A histidine on a helix of the target sits in the middle of this site, with leucines to one side and charged and polar residues to the other. The target is a peptidoglycan-binding protein from Cyanophyceae, possibly just one domain of it, and the binder is an 85-residue minibinder. Every structure, and every gain, loss or tie described here, is estimated by computation rather than measured.

The target sequence: MVYSLSQFKAVLNGLGYNLGPDGHGGNYGNLLDSYTQAAIYEFQTEHRLPSTGVLDSATIEKARQLVRNLQHSLNLAVNAQLPVNEFYGVNTVKAVMQFQKTYDLPITGIAGYAVRKCLDNIVKQQLRQQLNSQRVSV

The starting binder: MKKISVEDFLKDFENHVFESDEEQDERADEFIDALKKFPFTSPEFAREILEHLMKKLDSQDPDDQQFVTILIVHLLKVLSYLKKQ

A model of the two together, with the target as the first chain:
């Protein structure tokens, strides 16, 4: 499934990209304005994609992968029980806020890179603890 | 008959799975199903795969960890199952 422009803007905002004054309320129009183009360019540059500012299939695929990774990690870290559906909707916002609250981060519902890196470290720690707890005599 | 090493098994798997555009959940399920049916699967073999995957997780991009973490979670369940056999 591909994103509508509105859904993609919600993903960019959720991942911490600035969509300008009208982007933060969750009311995303289908207009590809200059703020959205700048955010796409920044996203492409940070993720080593062709930095065109134009929404293309590679950009969409990378955004989908990031959201799936986020939702899966939230399910492991705070038992969020999210559908891993690649949409940065209300339930994903709530789960990010739950994670941020649990680990004493600013409670924004925005999973910028620093939040995602922290989340990844928590998941790795939990998995290592689970592996170690299954150690028995062989 | 030659026994397949964990390293050889994972190398073939990595070549097929990590270069694919397929859904990561489906690929993880296929891998786990294959592993459960693999005739040399044992608690020791599963643990060796888990150790390898944990090392891979440490070297991977934090934003691209989903597939490896899914495999680890499912393999922990397989390890528990095999220890009850």
């Amino acid at each position: 499934m591909v994103y509508s422009l509105s859904q993609f803007k919600a993903v960019l905002n959720g991942l911490g990209y600035n969509l300008g004054p009208d982007g933060h309320g969750g009311n995303y129009g289908n207009l590809l304005d200059s703020y959205t183009q700048a955010a796409i360019y920044e996203f492409q540059t940070e993720h080593r994609l062709p930095s065109t500012g134009v929404l293309d299939s590679a950009t969409i695929e990378k955004a989908r992968q990031l959201v799936r990774n986020l939702q899966h990690s939230l399910n492991l870290a705070v038992n969020a029980q999210l559908p891993v559906n690649e949409f940065y909707g209300v339930n994903t916002v709530k789960a990010v806020m739950q994670f941020q609250k649990t680990y004493d981060l600013p409670i924004t519902g925005i999973a910028g890179y620093a939040v995602r890196k922290c989340l990844d470290n928590i998941v790795k720690q939990q998995l290592r603890q689970q592996l170690n707890s299954q150690r028995v005599s062989v | 008959m030659k026994k397949i090493s964990v390293e050889d098994f994972l190398k073939d798997f990595e070549n097929h799975v990590f270069e694919s555009d397929e859904e990561q959940d489906e690929r993880a399920d296929e891998f786990i199903d294959a592993l459960k049916k693999f005739p040399f699967t044992s608690p020791e073999f599963a643990r060796e795969i888990l150790e390898h995957l944990m090392k891979k997780l440490d070297s991977q991009d934090p934003d691209d960890q989903q597939f490896v973490t899914i495999l680890i979670v499912h393999l922990l369940k397989v390890l528990s199952y095999l220890k009850k056999q």

At the outset, binder helix 3 lies along target K124, L127, R128 and L131. The following loop reaches target Q65, N69, R116 and D120, and helix 4 crosses the histidine, H72. Substitutions are always in the binder, and each mutant is compared with the template, the best design so far.

We begin with E51D/D63N/I70P, which is computed to be strongly unfavorable. No reliable binding geometry emerges. N63 lacks the charge that paired D63 with target R116, and proline may distort helix 4 where I70 met target H72, but we cannot separate these effects.

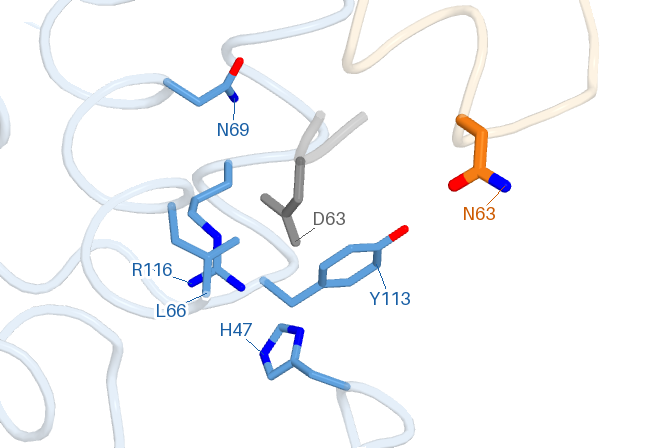
D63N, laid onto the template's pose near target L66, Y113 and R116, with the old side chain gray, the new one orange and target residues blue. Each close-up shows one of several predicted models, with close polar atoms joined by dashes; a bond that most other predictions lack is treated as absent in the text.

With P62R, predicted binding is sharply reduced, and again the binder's placement is uncertain. The loop proline rested against target D120 and hydrogen-bonded through its backbone to target N69. Its compact, rigid ring probably holds the loop in shape.

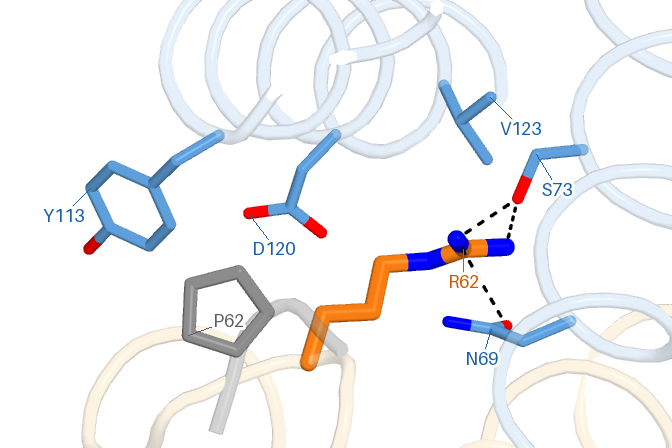
P62R beside target N69, Y113 and D120.

M54L/D58E/D64Y is expected to hurt badly. In the template, M54 lies against target L127 and R128, D58 pairs with that arginine, and D64 hydrogen-bonds to target Q65. The mutant has no dependable structure from which to read a cause.

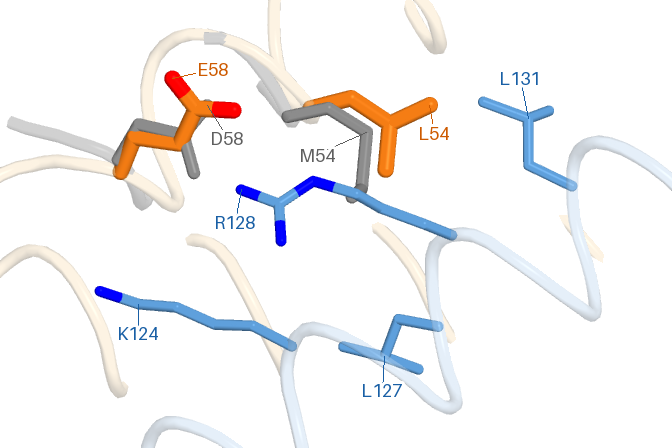
M54L and D58E, laid onto the template's pose near target K124, L127 and R128.

For D21I, in helix 2, the predicted effect is positive. The aspartate had no lasting contact, whereas isoleucine nestles against target R64, Q65 and R68, and its backbone hydrogen-bonds to target E61. Binder E22 also gains a salt bridge to target R64. Long polar side chains have carbon-rich stems, which plausibly welcome a hydrophobic neighbor. This mutant becomes the template.

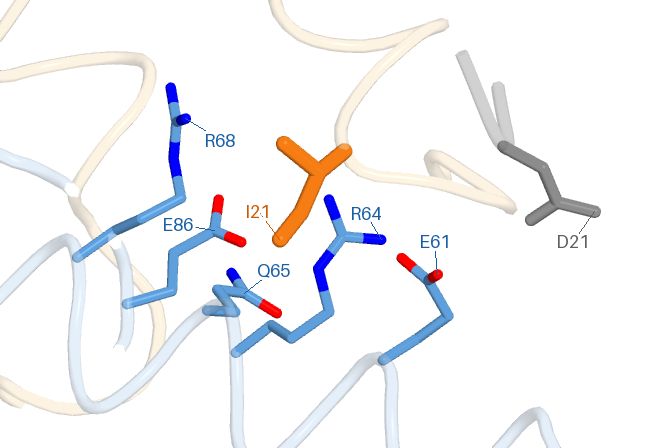
D21I among target E61, R64, Q65 and R68, with the old binder laid onto the new pose.

S20H/M54E/P62N is computed to be highly unfavorable. E54 finds a salt bridge with target R135 but gives up methionine's contacts with target L127 and R128. N62 loses the backbone bond to target N69, H20 holds nothing, and binder I21 slips off target R64 and R68.

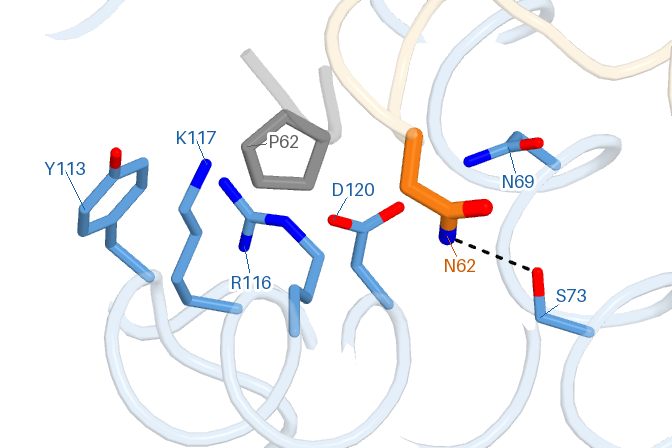
P62N near target N69, K117 and D120.

R47F/Q65S/K83N is expected to help. In helix 3, F47 lies against target L131 and R135, replacing a positive charge near that arginine with a ring suited to both. In helix 4, S65 keeps a hydrogen bond to target D120 and adds bonds to target N69, while N83 bonds to target Q134 itself rather than its backbone. The credit cannot be divided, and all three enter the template.

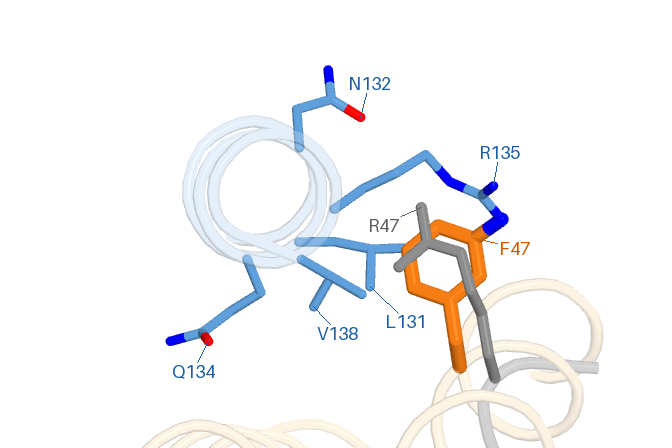
R47F with target L131, Q134 and R135.

I21L leaves predicted binding essentially unchanged. Leucine keeps the backbone bond to target E61 and the contacts with target R64, Q65 and R68, so either side chain seems to serve. The template retains isoleucine.

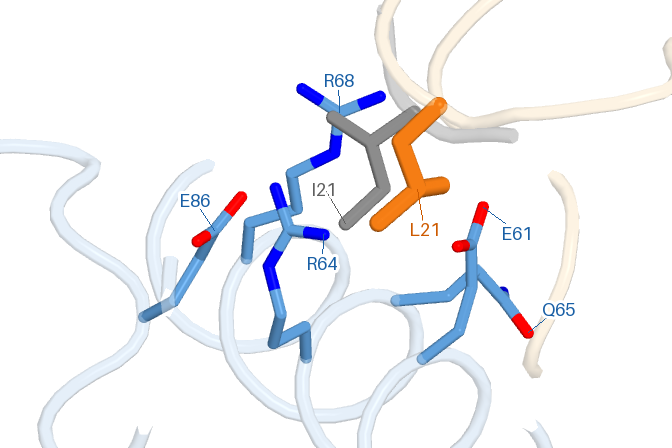
I21L among target E61, R64, Q65 and R68.

The predicted effect of E22Q/S65R/L76F is negative. Neutral Q22 loses the salt bridge to target R64, and R65 pairs with target D120 but forfeits serine's bonds to target N69. F76 adds target Q134 to its contacts with Q130 and L131, yet the combination still falls short.

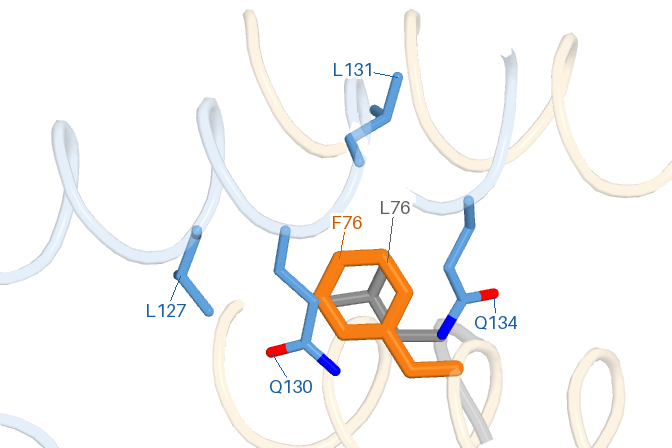
L76F against target Q130, L131 and Q134.

F47N is computed to be unfavorable. Asparagine still touches target R135 but leaves target L131, and binder N83 loses its bond to target Q134. This suggests that the ring's nonpolar surface matters, beyond simply removing a positive charge.

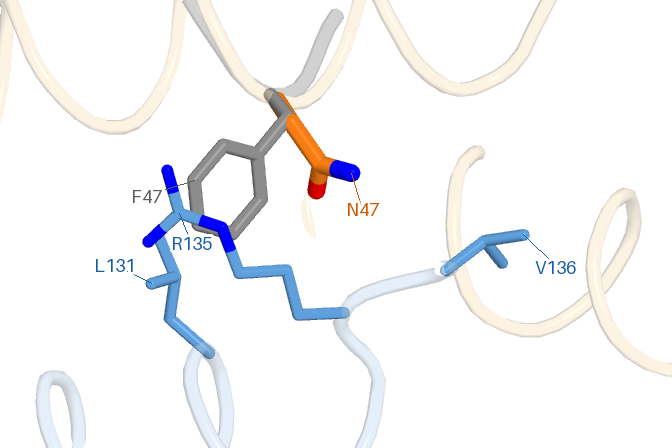
F47N near target L131 and R135.

With I72K, in helix 4, predicted binding is greatly reduced. Isoleucine rested on target L127. Lysine instead pairs with target D120 and hydrogen-bonds to target N69 and S73, and the whole binder shifts. The new polar contacts apparently cannot repay the lost hydrophobic fit.

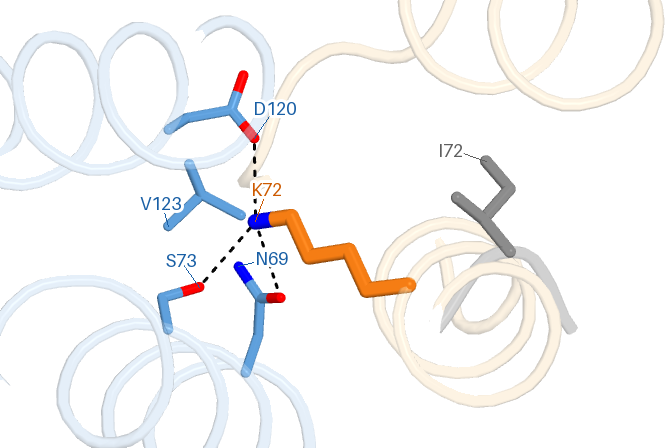
I72K with target N69, S73 and D120, the old binder laid onto the new pose.

E22M/L57F/P62F is expected to hurt. Both rings spread further over the target, F57 reaching V123 and L127, and F62 reaching Y113 and R116. However, M22 cannot pair with target R64, F57 loses the backbone bond to target K124, and binder I21 leaves target R64 and R68.

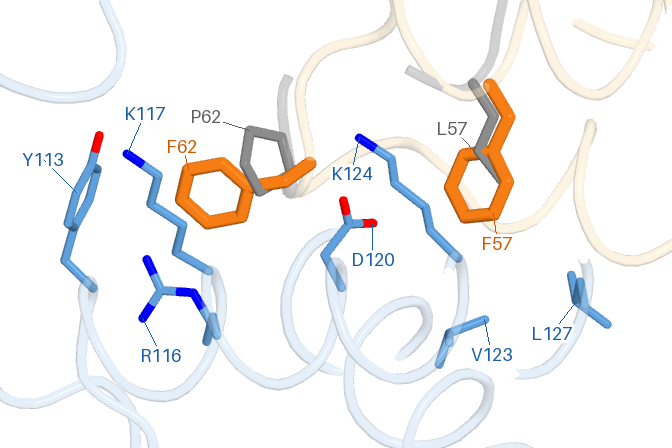
P62F and L57F near target Y113, R116, D120, K124 and L127.

For P62S/V73K/L76V, the predicted effect is strongly negative. S62 keeps the backbone bond to target N69 but no longer lies against target K117 and D120. K73 moves from target L76 to H72, and the shorter V76 loses target Q130 and L131. Thinner hydrophobic contact along helix 4 is a plausible contributor.

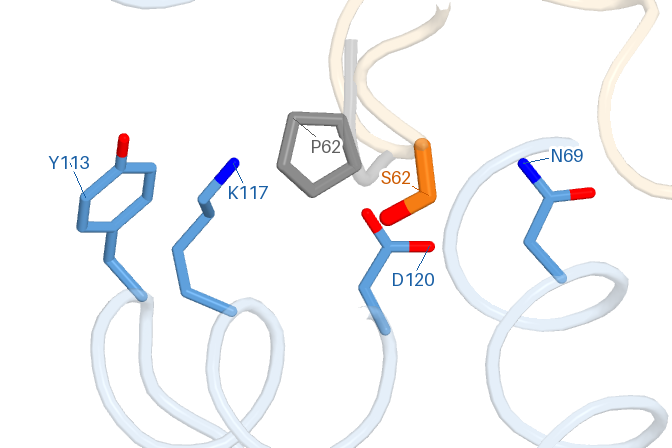
P62S near target N69, K117 and D120.

I21V/L50N/I72M is computed to be very unfavorable. The binder shifts, and the smaller V21 retains only target R68. N50 puts a polar amide against target L131, while M72 abandons target L127 for H72 and L76. Any of these could contribute.

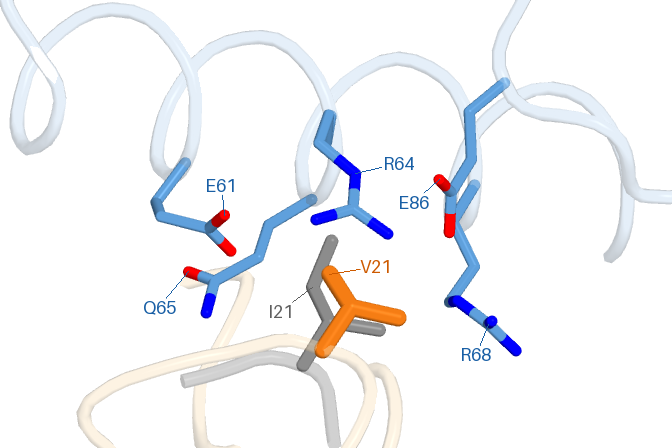
I21V near target R64, Q65 and R68.

With Q66Y, in helix 4, predicted binding is improved. Tyrosine keeps glutamine's contacts with target R68, N69 and H72, adds a hydrogen bond to R68 and reaches target V84. A broad ring with a polar tip seems well matched to this mixed surface, even though binder D64 and S65 each give up a hydrogen bond. Y66 joins the template.

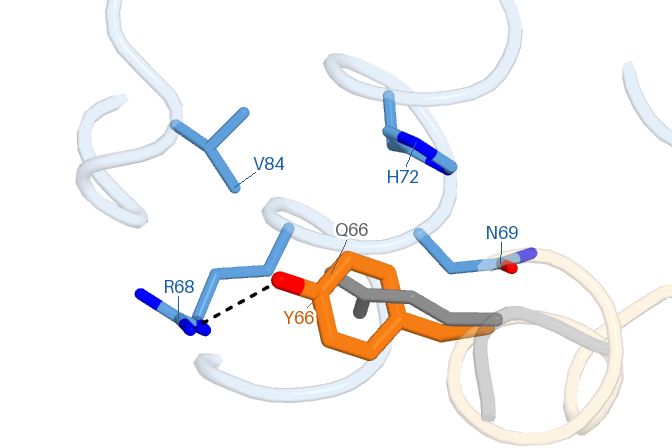
Q66Y with target R68, N69, H72 and V84.

S20P/M54I/L75A is expected to hurt severely. I54 trades target L127 for L131, and neither P20 nor A75 holds the target. Next to the proline, binder I21 loses its backbone bond to target E61 and its contact with target R64.

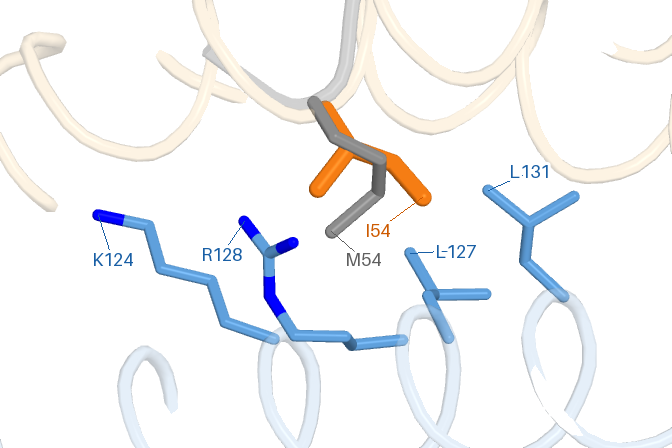
M54I near target L127, R128 and L131.

S20P alone is computed to be unfavorable. Serine only grazed the target, but with proline here, binder I21 loses its hold on target E61, R64 and R68. Proline probably reshapes the entry to helix 2. The penalty is smaller than the triple mutant's, so M54I, L75A or both likely added to that one.

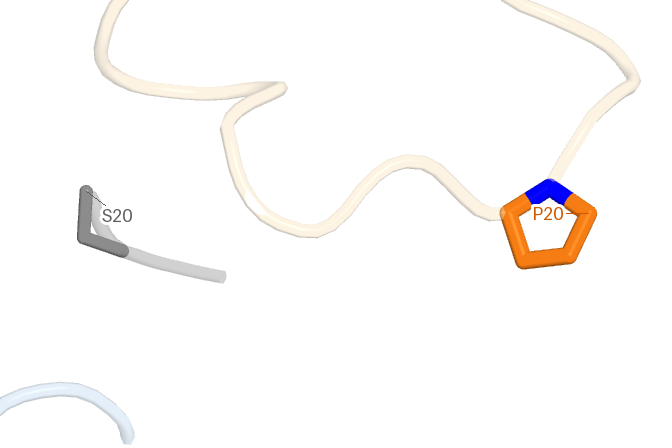
S20P, with the old binder laid onto the new pose and no target residue close enough to draw.

The predicted effect of E22D is negative. The charge is preserved, but the salt bridge to target R64 disappears, along with binder I21's bond to target E61. Since Q22 and M22 also lost the bridge, it seems to need both glutamate's charge and its reach.

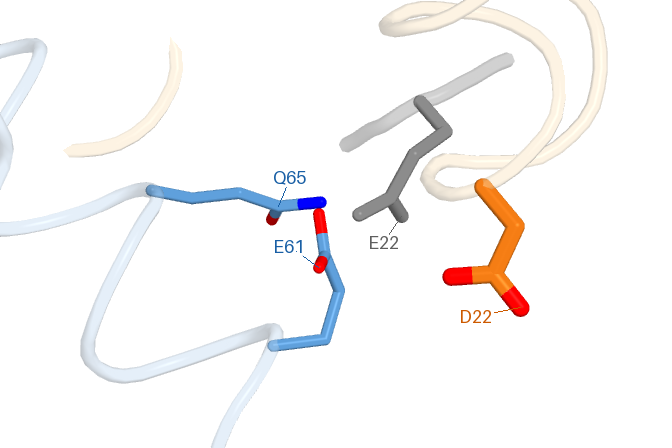
E22D near target E61 and Q65, with the old binder laid onto the new pose.

With I21K/L50F/D58E, predicted binding is reduced. F50 adds contact with target L127, and E58 pairs with target R128. But K21 leaves target E61, R64 and Q65, keeping R68 and reaching V84 and E86, and binder D25 loses its salt bridge to that R68. The disturbance at helix 2 may outweigh the gains.

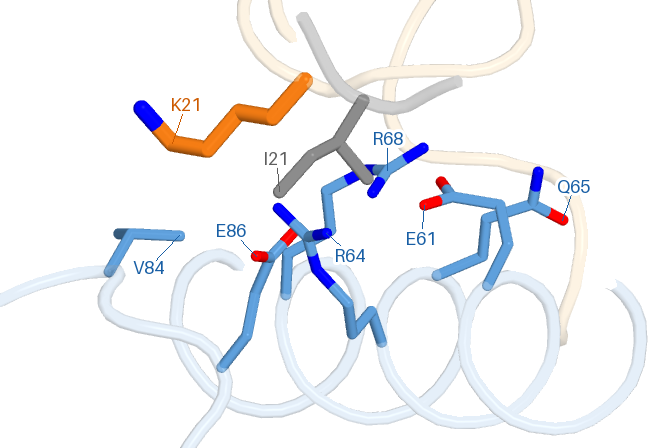
I21K among target R64, R68, V84 and E86.

E48D is computed to be roughly neutral. Neither acid in this helix 3 position keeps contact with the target, and the template stays as it is.

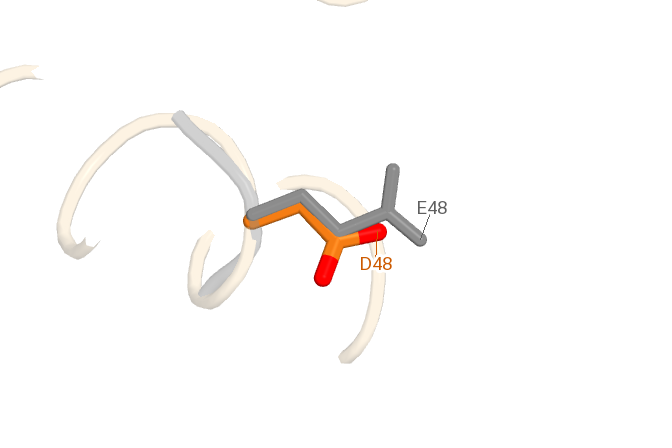
E48D, with no target residue close enough to draw.

The best design overall therefore carries D21I/R47F/Q65S/Q66Y/K83N. Its modelled interface is confident, and its predicted binding is much improved over the start.

Its sequence: MKKISVEDFLKDFENHVFESIEEQDERADEFIDALKKFPFTSPEFAFEILEHLMKKLDSQDPDDSYFVTILIVHLLKVLSYLNKQ

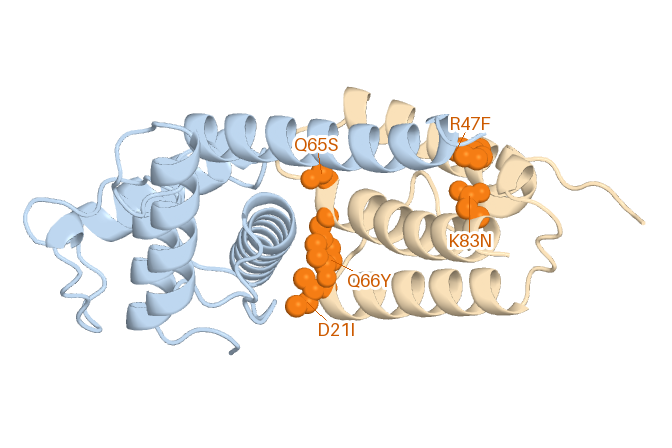
The final complex, with the target pale blue, the binder pale orange and the side chains that differ from the start as orange spheres.

So what does this target want from a binder? Around target R64, Q65 and R68, the predictions favor isoleucine or leucine at binder position 21, with E22 and D25 supplying salt bridges. Beside target H72 and V84, they favor tyrosine at 66. Along target L127 and L131, they favor hydrophobic side chains, with the clearest evidence for F47 and I72, and with L50, M54 and L76 completing the surface. In between, they favor proline at 62, while D63 pairs with target R116. Small polar S65 and N83 suit target N69, D120 and Q134, although they were only introduced together with F47.

The predictions argue against proline at binder position 20, a shorter acid at 22, asparagine at 47, arginine at 62 and lysine at 72. Above all, they discourage trading an established hydrophobic contact for a new salt bridge.